# Fitting a minibinder to a Flavobacteriaceae DUF7793 protein

How can a small helical protein cover greasy surface while also accommodating the charges around it? That was the problem posed by this site on a DUF7793 domain-containing protein from Flavobacteriaceae, where nonpolar helical side chains lay beside loops and long, positively charged arginine and lysine residues.

Target sequence: MCRYFENDYSSYRLEGGILHVTYHNRIYIDLDAAIRIVDDRIALHEGRALPVLCDVRSVAGINKPARHYLAIEGSTLIRAVAFLVEPAVSEAMSQFYIRTSYPPIPTRSFKKKEEALKFLRPFVEGKDGLK

Starting binder, 79 residues: MKEKLNKMAEEMVKVAKENKATIKDLQKEVPKAKDPGWKQIQLNVVIQFEKDNEEDIQDTIKIYEAYGGKAGYIYRLLQ

In silico complex, binder last:
Amino acid sequence: MCRYFENDYSSYRLEGGILHVTYHNRIYIDLDAAIRIVDDRIALHEGRALPVLCDVRSVAGINKPARHYLAIEGSTLIRAVAFLVEPAVSEAMSQFYIRTSYPPIPTRSFKKKEEALKFLRPFVEGKDGLK
Amino acid sequence: MKEKLNKMAEEMVKVAKENKATIKDLQKEVPKAKDPGWKQIQLNVVIQFEKDNEEDIQDTIKIYEAYGGKAGYIYRLLQ
């Protein structure tokens, strides 16, 4: 059974050991939004570290305090992040984020969901849980 | 300005130049998009990322040029 939750900024779906996050259409993310996005995500983890597929194709803006918060506090309980992007501007947005915010976890962007899931697959708990 | 940068600040400037070139190329593609207004909104996010990065570069340069009086500001290079 997959778990689903939605707040004013994003929707979350836990499916197959991967947490899918989709931002609402043309959302602007300030610090208050970033805090809520992160808090609601962490609640769904129930204490487990998970890989995250983050669909950022609908983001209309994100200010500097929010970017810093997402990179540091927002990495809590994340094993790896795959950004789902579209060519070319959405793709550039994710690359600039990575190069300027220095997320502490493995982070890559993908144009195809299937390739994003392939990147995240090694981070699903069953593979790390044997240790 | 560049002659006074240390190696770390030189890398930040190199990244900024690459980012600006990317932005310039993307700006040319916006009018060709199916929804140019939306693409411009998205590009403005990227532009703001680079403006924030340039501000950080200038702050780093000021810290190094103020050598001796601002020892605590070197710590900001870790931010």

All structures and outcomes described here came from computer modelling, and none was measured in an experiment.

The target's nonpolar patch included Val89, Ala92, Met93 and Phe96, with Arg26, Lys64, Arg67 and Arg99 around it. The binder's first helix lay along the target's Ala88, Val89, Phe96 and Arg99, while its second ran from the target's Arg26 and Ala60 across Met93 to Lys64. Each variant was built on the incumbent, the best design up to that point, and compared with it. All swaps were in the binder.

## 1. Q42M

With Q42M, predicted binding was improved. The binder's Gln42, in the second helix, had hydrogen-bonded to the backbone of the target's Arg57 and rested against Val89. Methionine gave up the hydrogen bond but kept the valine contact, and a nonpolar side chain plausibly suited that neighbor better than an amide did.

Elsewhere, the binder's Glu18 gained packing and a backbone hydrogen bond with the target's Arg99, and binder Thr22 reached target Ala92. In exchange, binder Trp38 left target Ser58 and Ala60, and binder Lys39 lost its salt bridge to target Glu86. This variant became the incumbent.

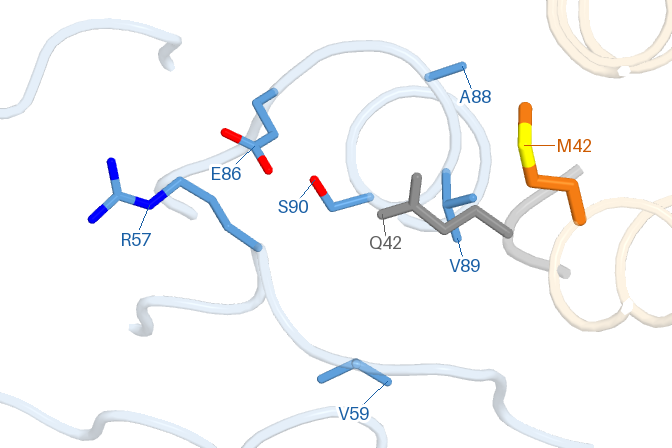
Q42M near target Arg57, Glu86 and Val89, with the old side chain gray, the new one orange and target residues blue, as in all the close-ups. Throughout, dashed lines are the polar contacts of just the one model drawn; the text follows the consensus of the predictions, so the two can differ.

## 2. L26T/E29D

The L26T/E29D pair made the modelled interaction far weaker, leaving no reliable bound arrangement. In the incumbent's first helix, Leu26 had covered the target's Ala88, Val89 and Ala92, and Glu29 had touched Ala88. Both replacements were shorter, and threonine also brought a hydroxyl and a lower helix preference. Poorer coverage of the nonpolar patch was a reasonable explanation, although this variant could not separate the swaps.

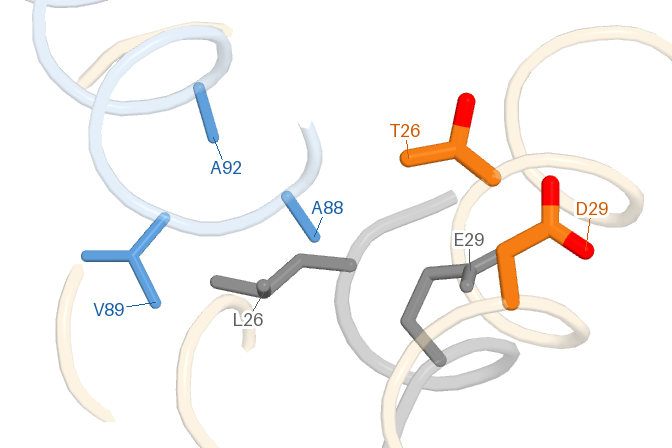
L26T/E29D laid onto the earlier design's pose, beside target Ala88, Val89 and Ala92.

## 3. L26M/D52E

Predicted binding was essentially unchanged by L26M/D52E. The binder's Met26 still covered the target's Ala88 and Ala92, though no longer Val89. In the second helix, Glu52 retained aspartate's salt bridge to target Arg67 and its contact with Lys64, but left Phe96.

Binder Glu29 also reached target Pro87 and binder Gln48 hydrogen-bonded to the target's Ile62 backbone, while the salt bridge from binder Glu55 to target Lys64 disappeared. Each swap preserved the chemical character of its position, which may explain the even result. The incumbent stayed.

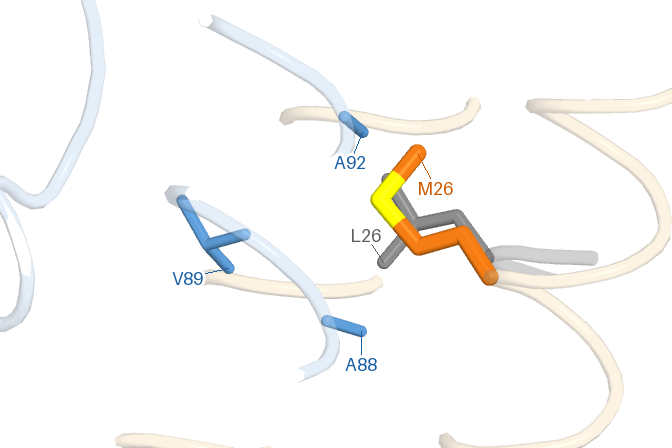
The L26M swap beside target Ala88, Val89 and Ala92.

## 4. L26M/V45S

L26M/V45S was expected to reduce affinity. Met26 again touched the target's Ala88 and Ala92 and missed Val89. The binder's Val45, in the second helix, had only grazed target Ala60, Gly61, Val89 and Met93, and serine replaced that with a hydrogen bond to the Ala60 backbone.

Since L26M had been tolerated in the previous pair, suspicion fell on serine. A new hydrogen bond need not be a net gain, because both partners must first give up their bonds to water. Neither swap was kept.

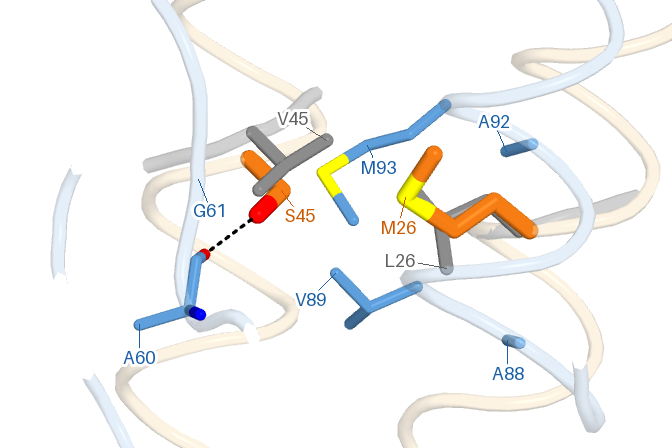
L26M/V45S with target Ala60, Gly61, Ala88, Val89, Ala92 and Met93.

## 5. T22I/I41V

The modelled interaction got weaker with T22I/I41V. The binder's Thr22, in the first helix, had packed against the target's Ala92 and Gln95 while hydrogen-bonding to Gln95 and Arg99. Isoleucine kept the packing but had no hydroxyl for those bonds. In the second helix, shortening Ile41 to valine preserved contact with target Ala60 and lost Arg26.

Hydrogen bonds from binder Glu18 and Asn19 to target Arg99 vanished too. Either the thinner polar network or the reduced packing could have been responsible, and both swaps were dropped.

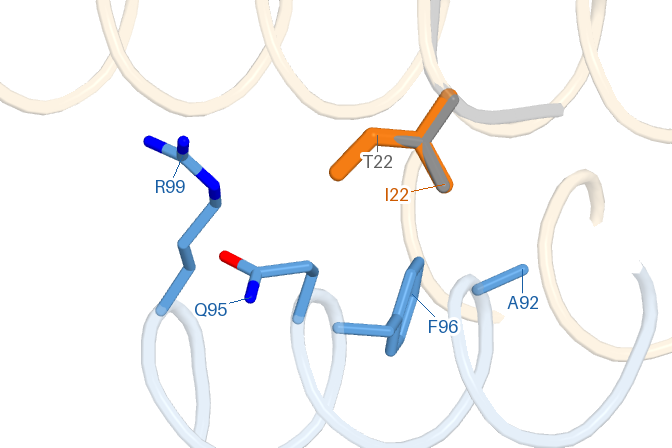
The T22I swap among target Ala92, Gln95, Phe96 and Arg99.

## 6. K39E

K39E sharply reduced predicted binding, and no trustworthy complex emerged. The binder's Lys39, in the second helix, had no persistent target contact in the incumbent, so its contacts did not explain the result. It had paired with the target's Glu86 in the starting design, however, and reversing its charge might have introduced repulsion there.

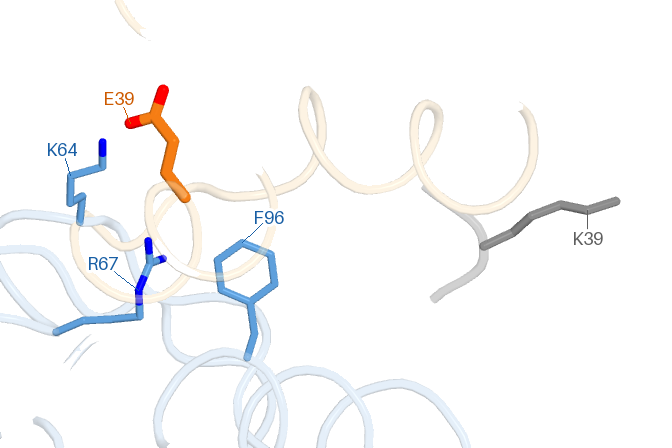
K39E laid onto the earlier design's pose, with target Lys64, Arg67 and Phe96 drawn.

## 7. F49W

For F49W, predicted binding was reduced. The binder's Phe49, in the second helix, sat against the target's Ala92, Met93 and Phe96, and tryptophan touched the same residues. Binder Trp38 gained target Ser58 and binder Val45 gained target Val89, but binder Glu18 lost its salt bridge to target Arg99 and binder Asp52 slipped off target Lys64. The larger, rigid ring may have shifted the helices without finding new surface of its own. Phenylalanine stayed.

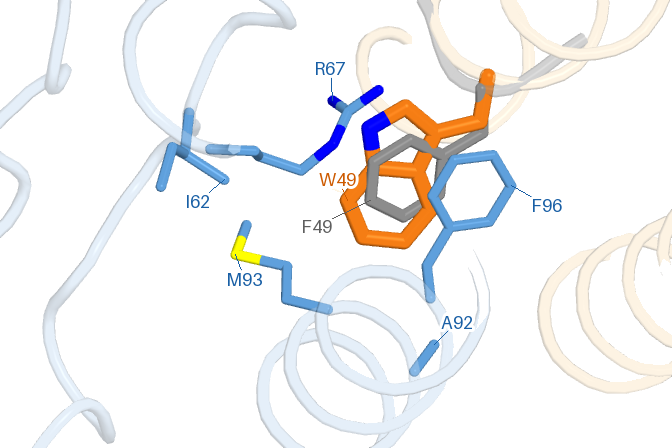
F49W beside target Ile62, Arg67, Ala92, Met93 and Phe96.

## 8. N53G

A large loss of affinity was predicted for N53G, which could not be placed on the target with confidence. The binder's Asn53 had only brushed the target's Phe96, so lost contact alone seemed an insufficient explanation. Glycine makes the backbone more flexible and may have loosened the second helix next to the interface residues Phe49 and Asp52.

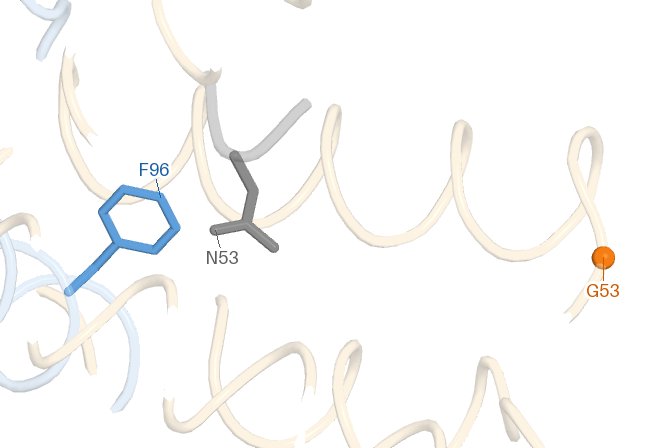
N53G laid onto the earlier design's pose, next to target Phe96.

## 9. V15W/D52L

V15W/D52L left the modelled interaction much weaker, without a dependable binding geometry. The binder's Val15, in the first helix, had lain at the fringe of target Arg99 and Thr100, where tryptophan might have been too bulky. Binder Asp52 had formed a salt bridge with target Arg67 and touched Lys64 and Phe96, and leucine could offer no countercharge to those basic residues. Either swap could have caused the loss.

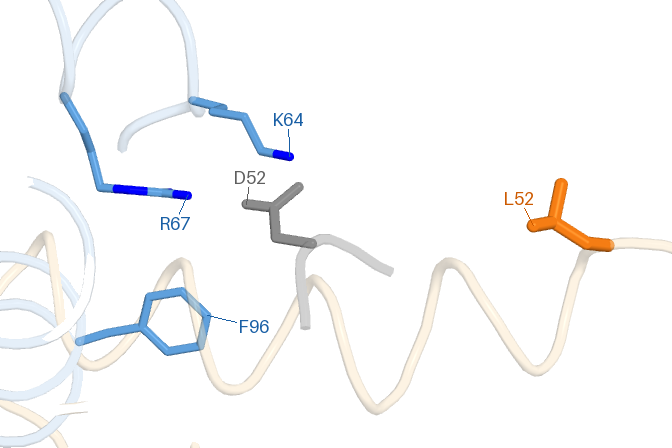
The D52L swap laid onto the earlier design's pose, near target Lys64, Arg67 and Phe96.

## 10. M42I

M42I made no appreciable difference to predicted binding. The binder's Met42 had packed against the target's Val89, whereas the shorter, branched isoleucine only skimmed it. Together with the first variant, this suggested that nonpolar character mattered more here than exact shape. The incumbent kept methionine.

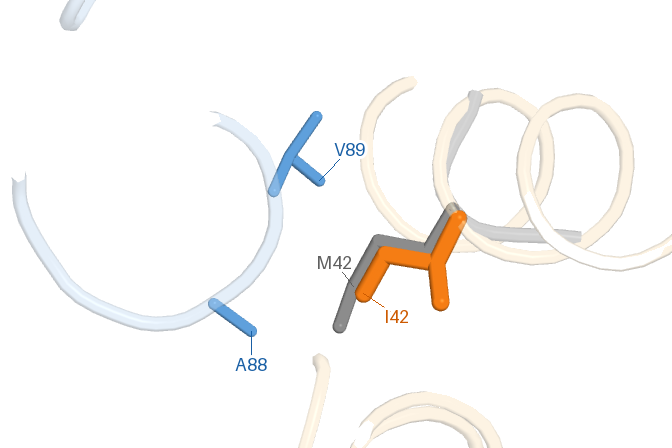
M42I beside target Ala88 and Val89.

## 11. E18L/E29D

Expected affinity held about level with E18L/E29D. In the binder's first helix, Leu18 preserved the packing and backbone hydrogen bond with the target's Arg99 while giving up the salt bridge. Leucine can lie along arginine's hydrocarbon stem, which perhaps compensated. Binder Asp29 still touched target Ala88, and its tolerance here pointed toward L26T as the likelier source of trouble in variant 2. The pair was not carried forward.

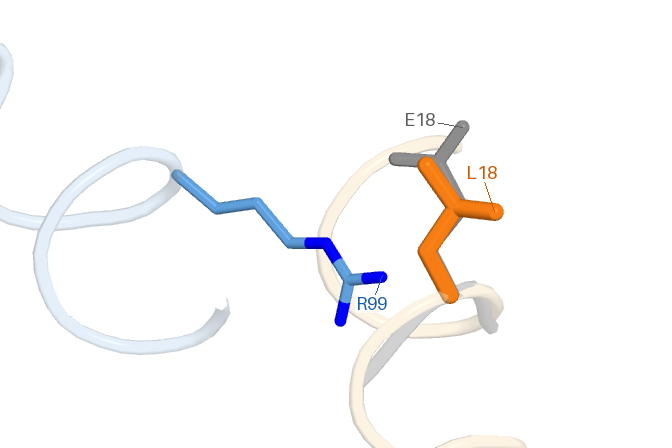
The E18L swap next to target Arg99.

## 12. E29F

With E29F, predicted binding fell steeply and the model found no convincing complex. The binder's Glu29 had rested on the target's small Ala88, a contact that aspartate had also managed. An aromatic ring may have been too bulky there, or the negative charge may have mattered. Without a reliable structure, the cause remained open.

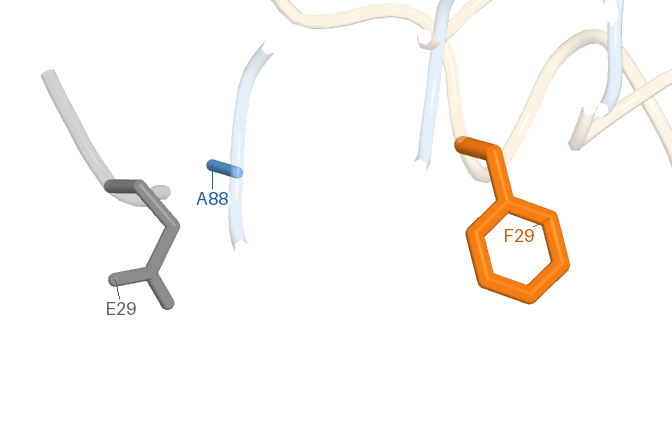
E29F laid onto the earlier design's pose, beside target Ala88.

## 13. F49E/D52Q

F49E/D52Q was expected to reduce affinity greatly and yielded no credible bound position. Glutamate put a charge where the binder's Phe49 had covered the target's Ala92, Met93 and Phe96, while glutamine removed the charge that had paired binder Asp52 with target Arg67. In effect, the acid moved from a basic neighborhood to a greasy one. Both changes were plausibly costly, but their shares could not be assigned.

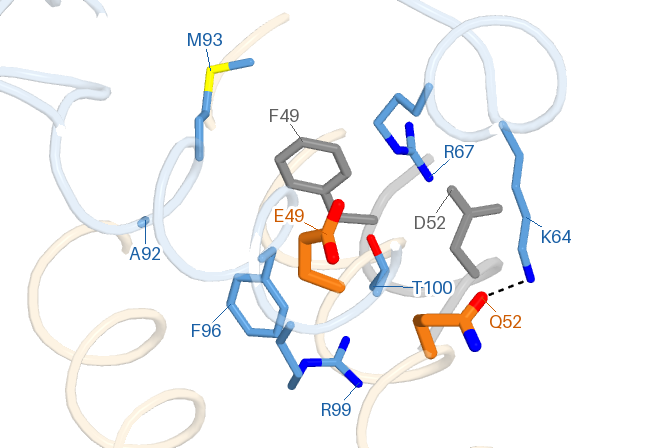
F49E/D52Q with target Lys64, Arg67, Ala92, Met93, Phe96 and Arg99.

## 14. N19M/F49M

The modelled interaction got stronger with N19M/F49M. The binder's Asn19, in the first helix, had touched the target's Phe96 and hydrogen-bonded to Arg99. Methionine traded that bond for broader packing across Gln95, Phe96, Arg99 and Thr100. Binder Met49 retained phenylalanine's contacts with target Ala92, Met93 and Phe96.

Binder Val45 now packed against target Met93, binder Gln48 hydrogen-bonded to target Tyr28, and binder Asp59 formed a salt bridge with target Lys64. Meanwhile, target Arg99 lost its hydrogen bonds to binder Glu18 and Thr22, along with its packing against Glu18. Flexible nonpolar side chains may have fitted more closely around the target's Phe96, though neither swap could be credited alone. This variant became the incumbent, retaining Q42M.

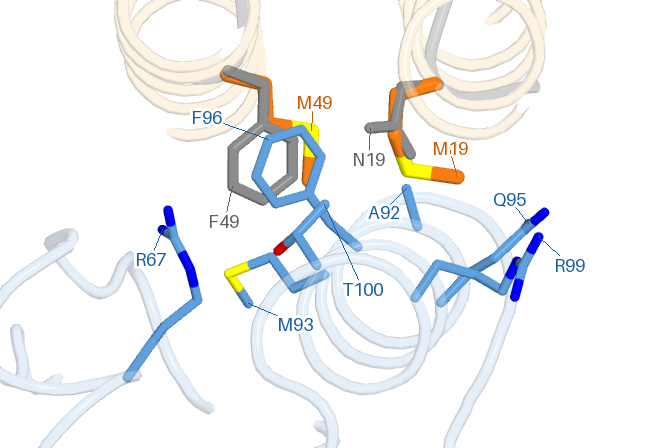
N19M/F49M among target Ala92, Met93, Gln95, Phe96, Arg99 and Thr100.

## 15. V45T

Predicted binding was greatly reduced by V45T. The binder's Val45 had packed against the target's Met93, but threonine made only glancing contact with Ala60, Val89 and Met93. Binder Gln48 lost its hydrogen bond to target Tyr28, and binder Asp59 its salt bridge to target Lys64. Because threonine resembles valine in shape, the likely problem was a hydroxyl in nonpolar surroundings, consistent with the earlier serine variant.

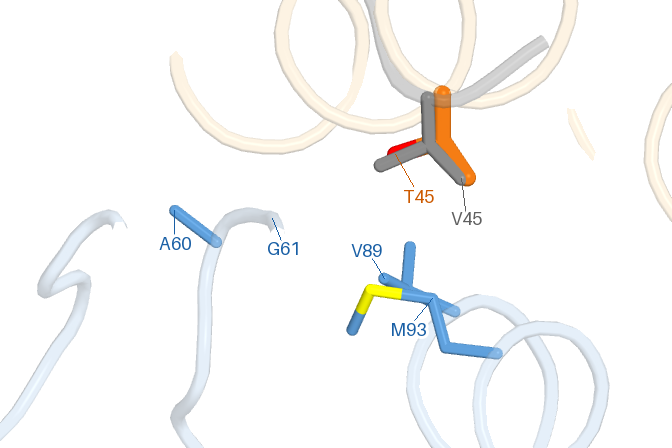
V45T beside target Ala60, Gly61, Val89 and Met93.

## 16. N53H

N53H made the modelled interaction far weaker. In this incumbent, the binder's Asn53 packed against the target's Phe96, whereas histidine hardly reached it. The hydrogen bond from binder Thr22 to target Gln95 was also lost. With glycine having fared poorly too, the position appeared to favor asparagine's particular size and polarity, although the contacts only partly explained so large a drop.

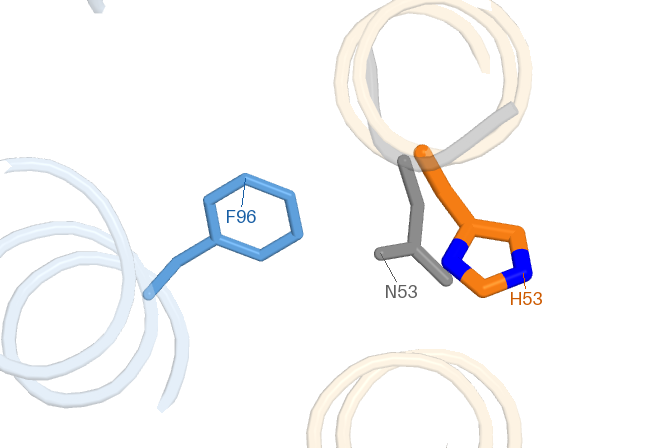
N53H next to target Phe96.

## 17. V45L

V45L was expected to reduce affinity substantially. Leucine still touched the target's Met93, but binder Met49 lost its own contact with that residue. The hydrogen bond between binder Thr22 and target Gln95 also went, as did the salt bridge between binder Asp59 and target Lys64. The longer side chain probably crowded the interface, suggesting that position 45 had to be compact as well as nonpolar.

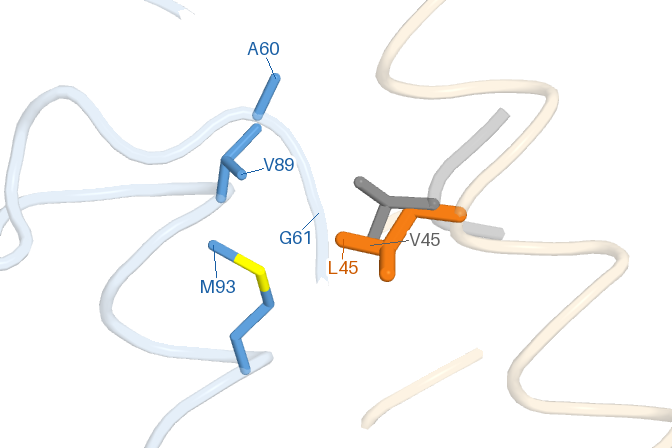
V45L beside target Ala60, Gly61, Val89 and Met93.

## 18. V45T/N53H

For V45T/N53H, predicted binding was far poorer, and no well-defined complex remained. The pair replaced the binder residues that had packed against the target's Met93 and Phe96, respectively. Each swap had been damaging alone, and together they probably undermined the second helix's hold on the nonpolar patch. The incumbent stayed.

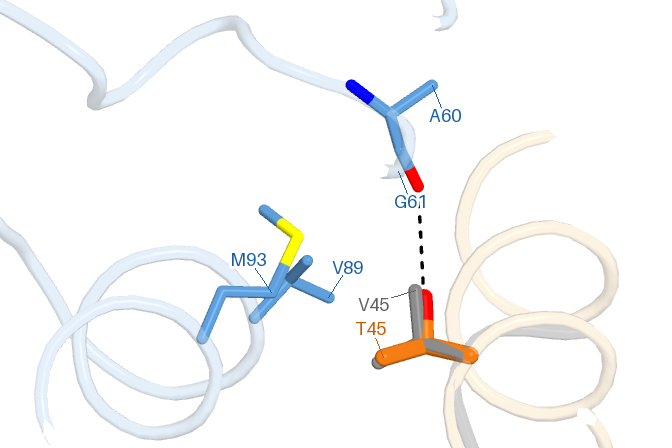
The V45T swap with target Ala60, Gly61, Val89 and Met93.

## The resulting design

The best design was variant 14, carrying N19M/Q42M/F49M. Its predicted binding was far better than that of the starting binder, and its interface was modelled with confidence.

Final sequence: MKEKLNKMAEEMVKVAKEMKATIKDLQKEVPKAKDPGWKQIMLNVVIQMEKDNEEDIQDTIKIYEAYGGKAGYIYRLLQ

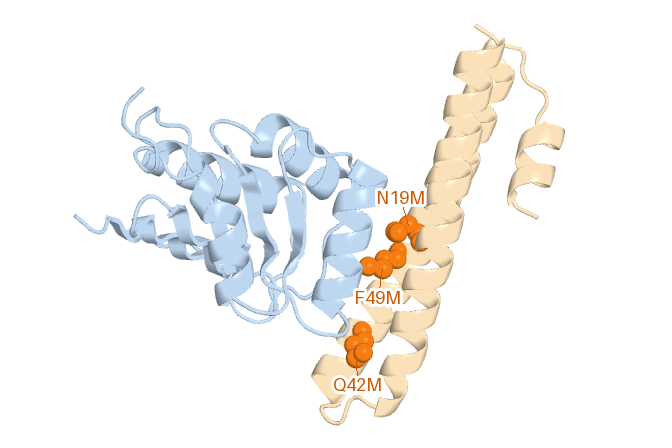
The whole final complex, with the target pale blue, the binder pale orange and the side chains that differ from the start shown as orange spheres.

## What this target wants from a binder

The predictions favored well-fitted nonpolar side chains over the target's Val89, Ala92, Met93 and Phe96. On the binder, that meant methionine at 19 and 49 as a pair, methionine or isoleucine at 42, leucine or perhaps methionine at 26, and specifically valine at 45.

Around this core, they favored keeping the binder's Thr22 by target Gln95, Ile41 by target Arg26 and Ala60, and Asn53 against target Phe96, although Thr22 and Ile41 were only changed together. They also supported an acid at binder position 52 facing target Arg67, glutamate or aspartate at 29, and lysine at 39. Other binder acids met the target's Arg26, Lys64 and Arg99 in the final model, though the salt bridge from Glu18 appeared dispensable.

The predictions disfavored large aromatics at binder positions 29 and 49 in place of the residues already there, hydroxyls or extra length at 45, glycine or histidine at 53, and charge reversal at 39. Paired swaps also cautioned against threonine at 26, tryptophan at 15, an acid at 49 and a neutral residue at 52. Overall, they favored covering the greasy patch without crowding it, while keeping polar partners for its charged rim.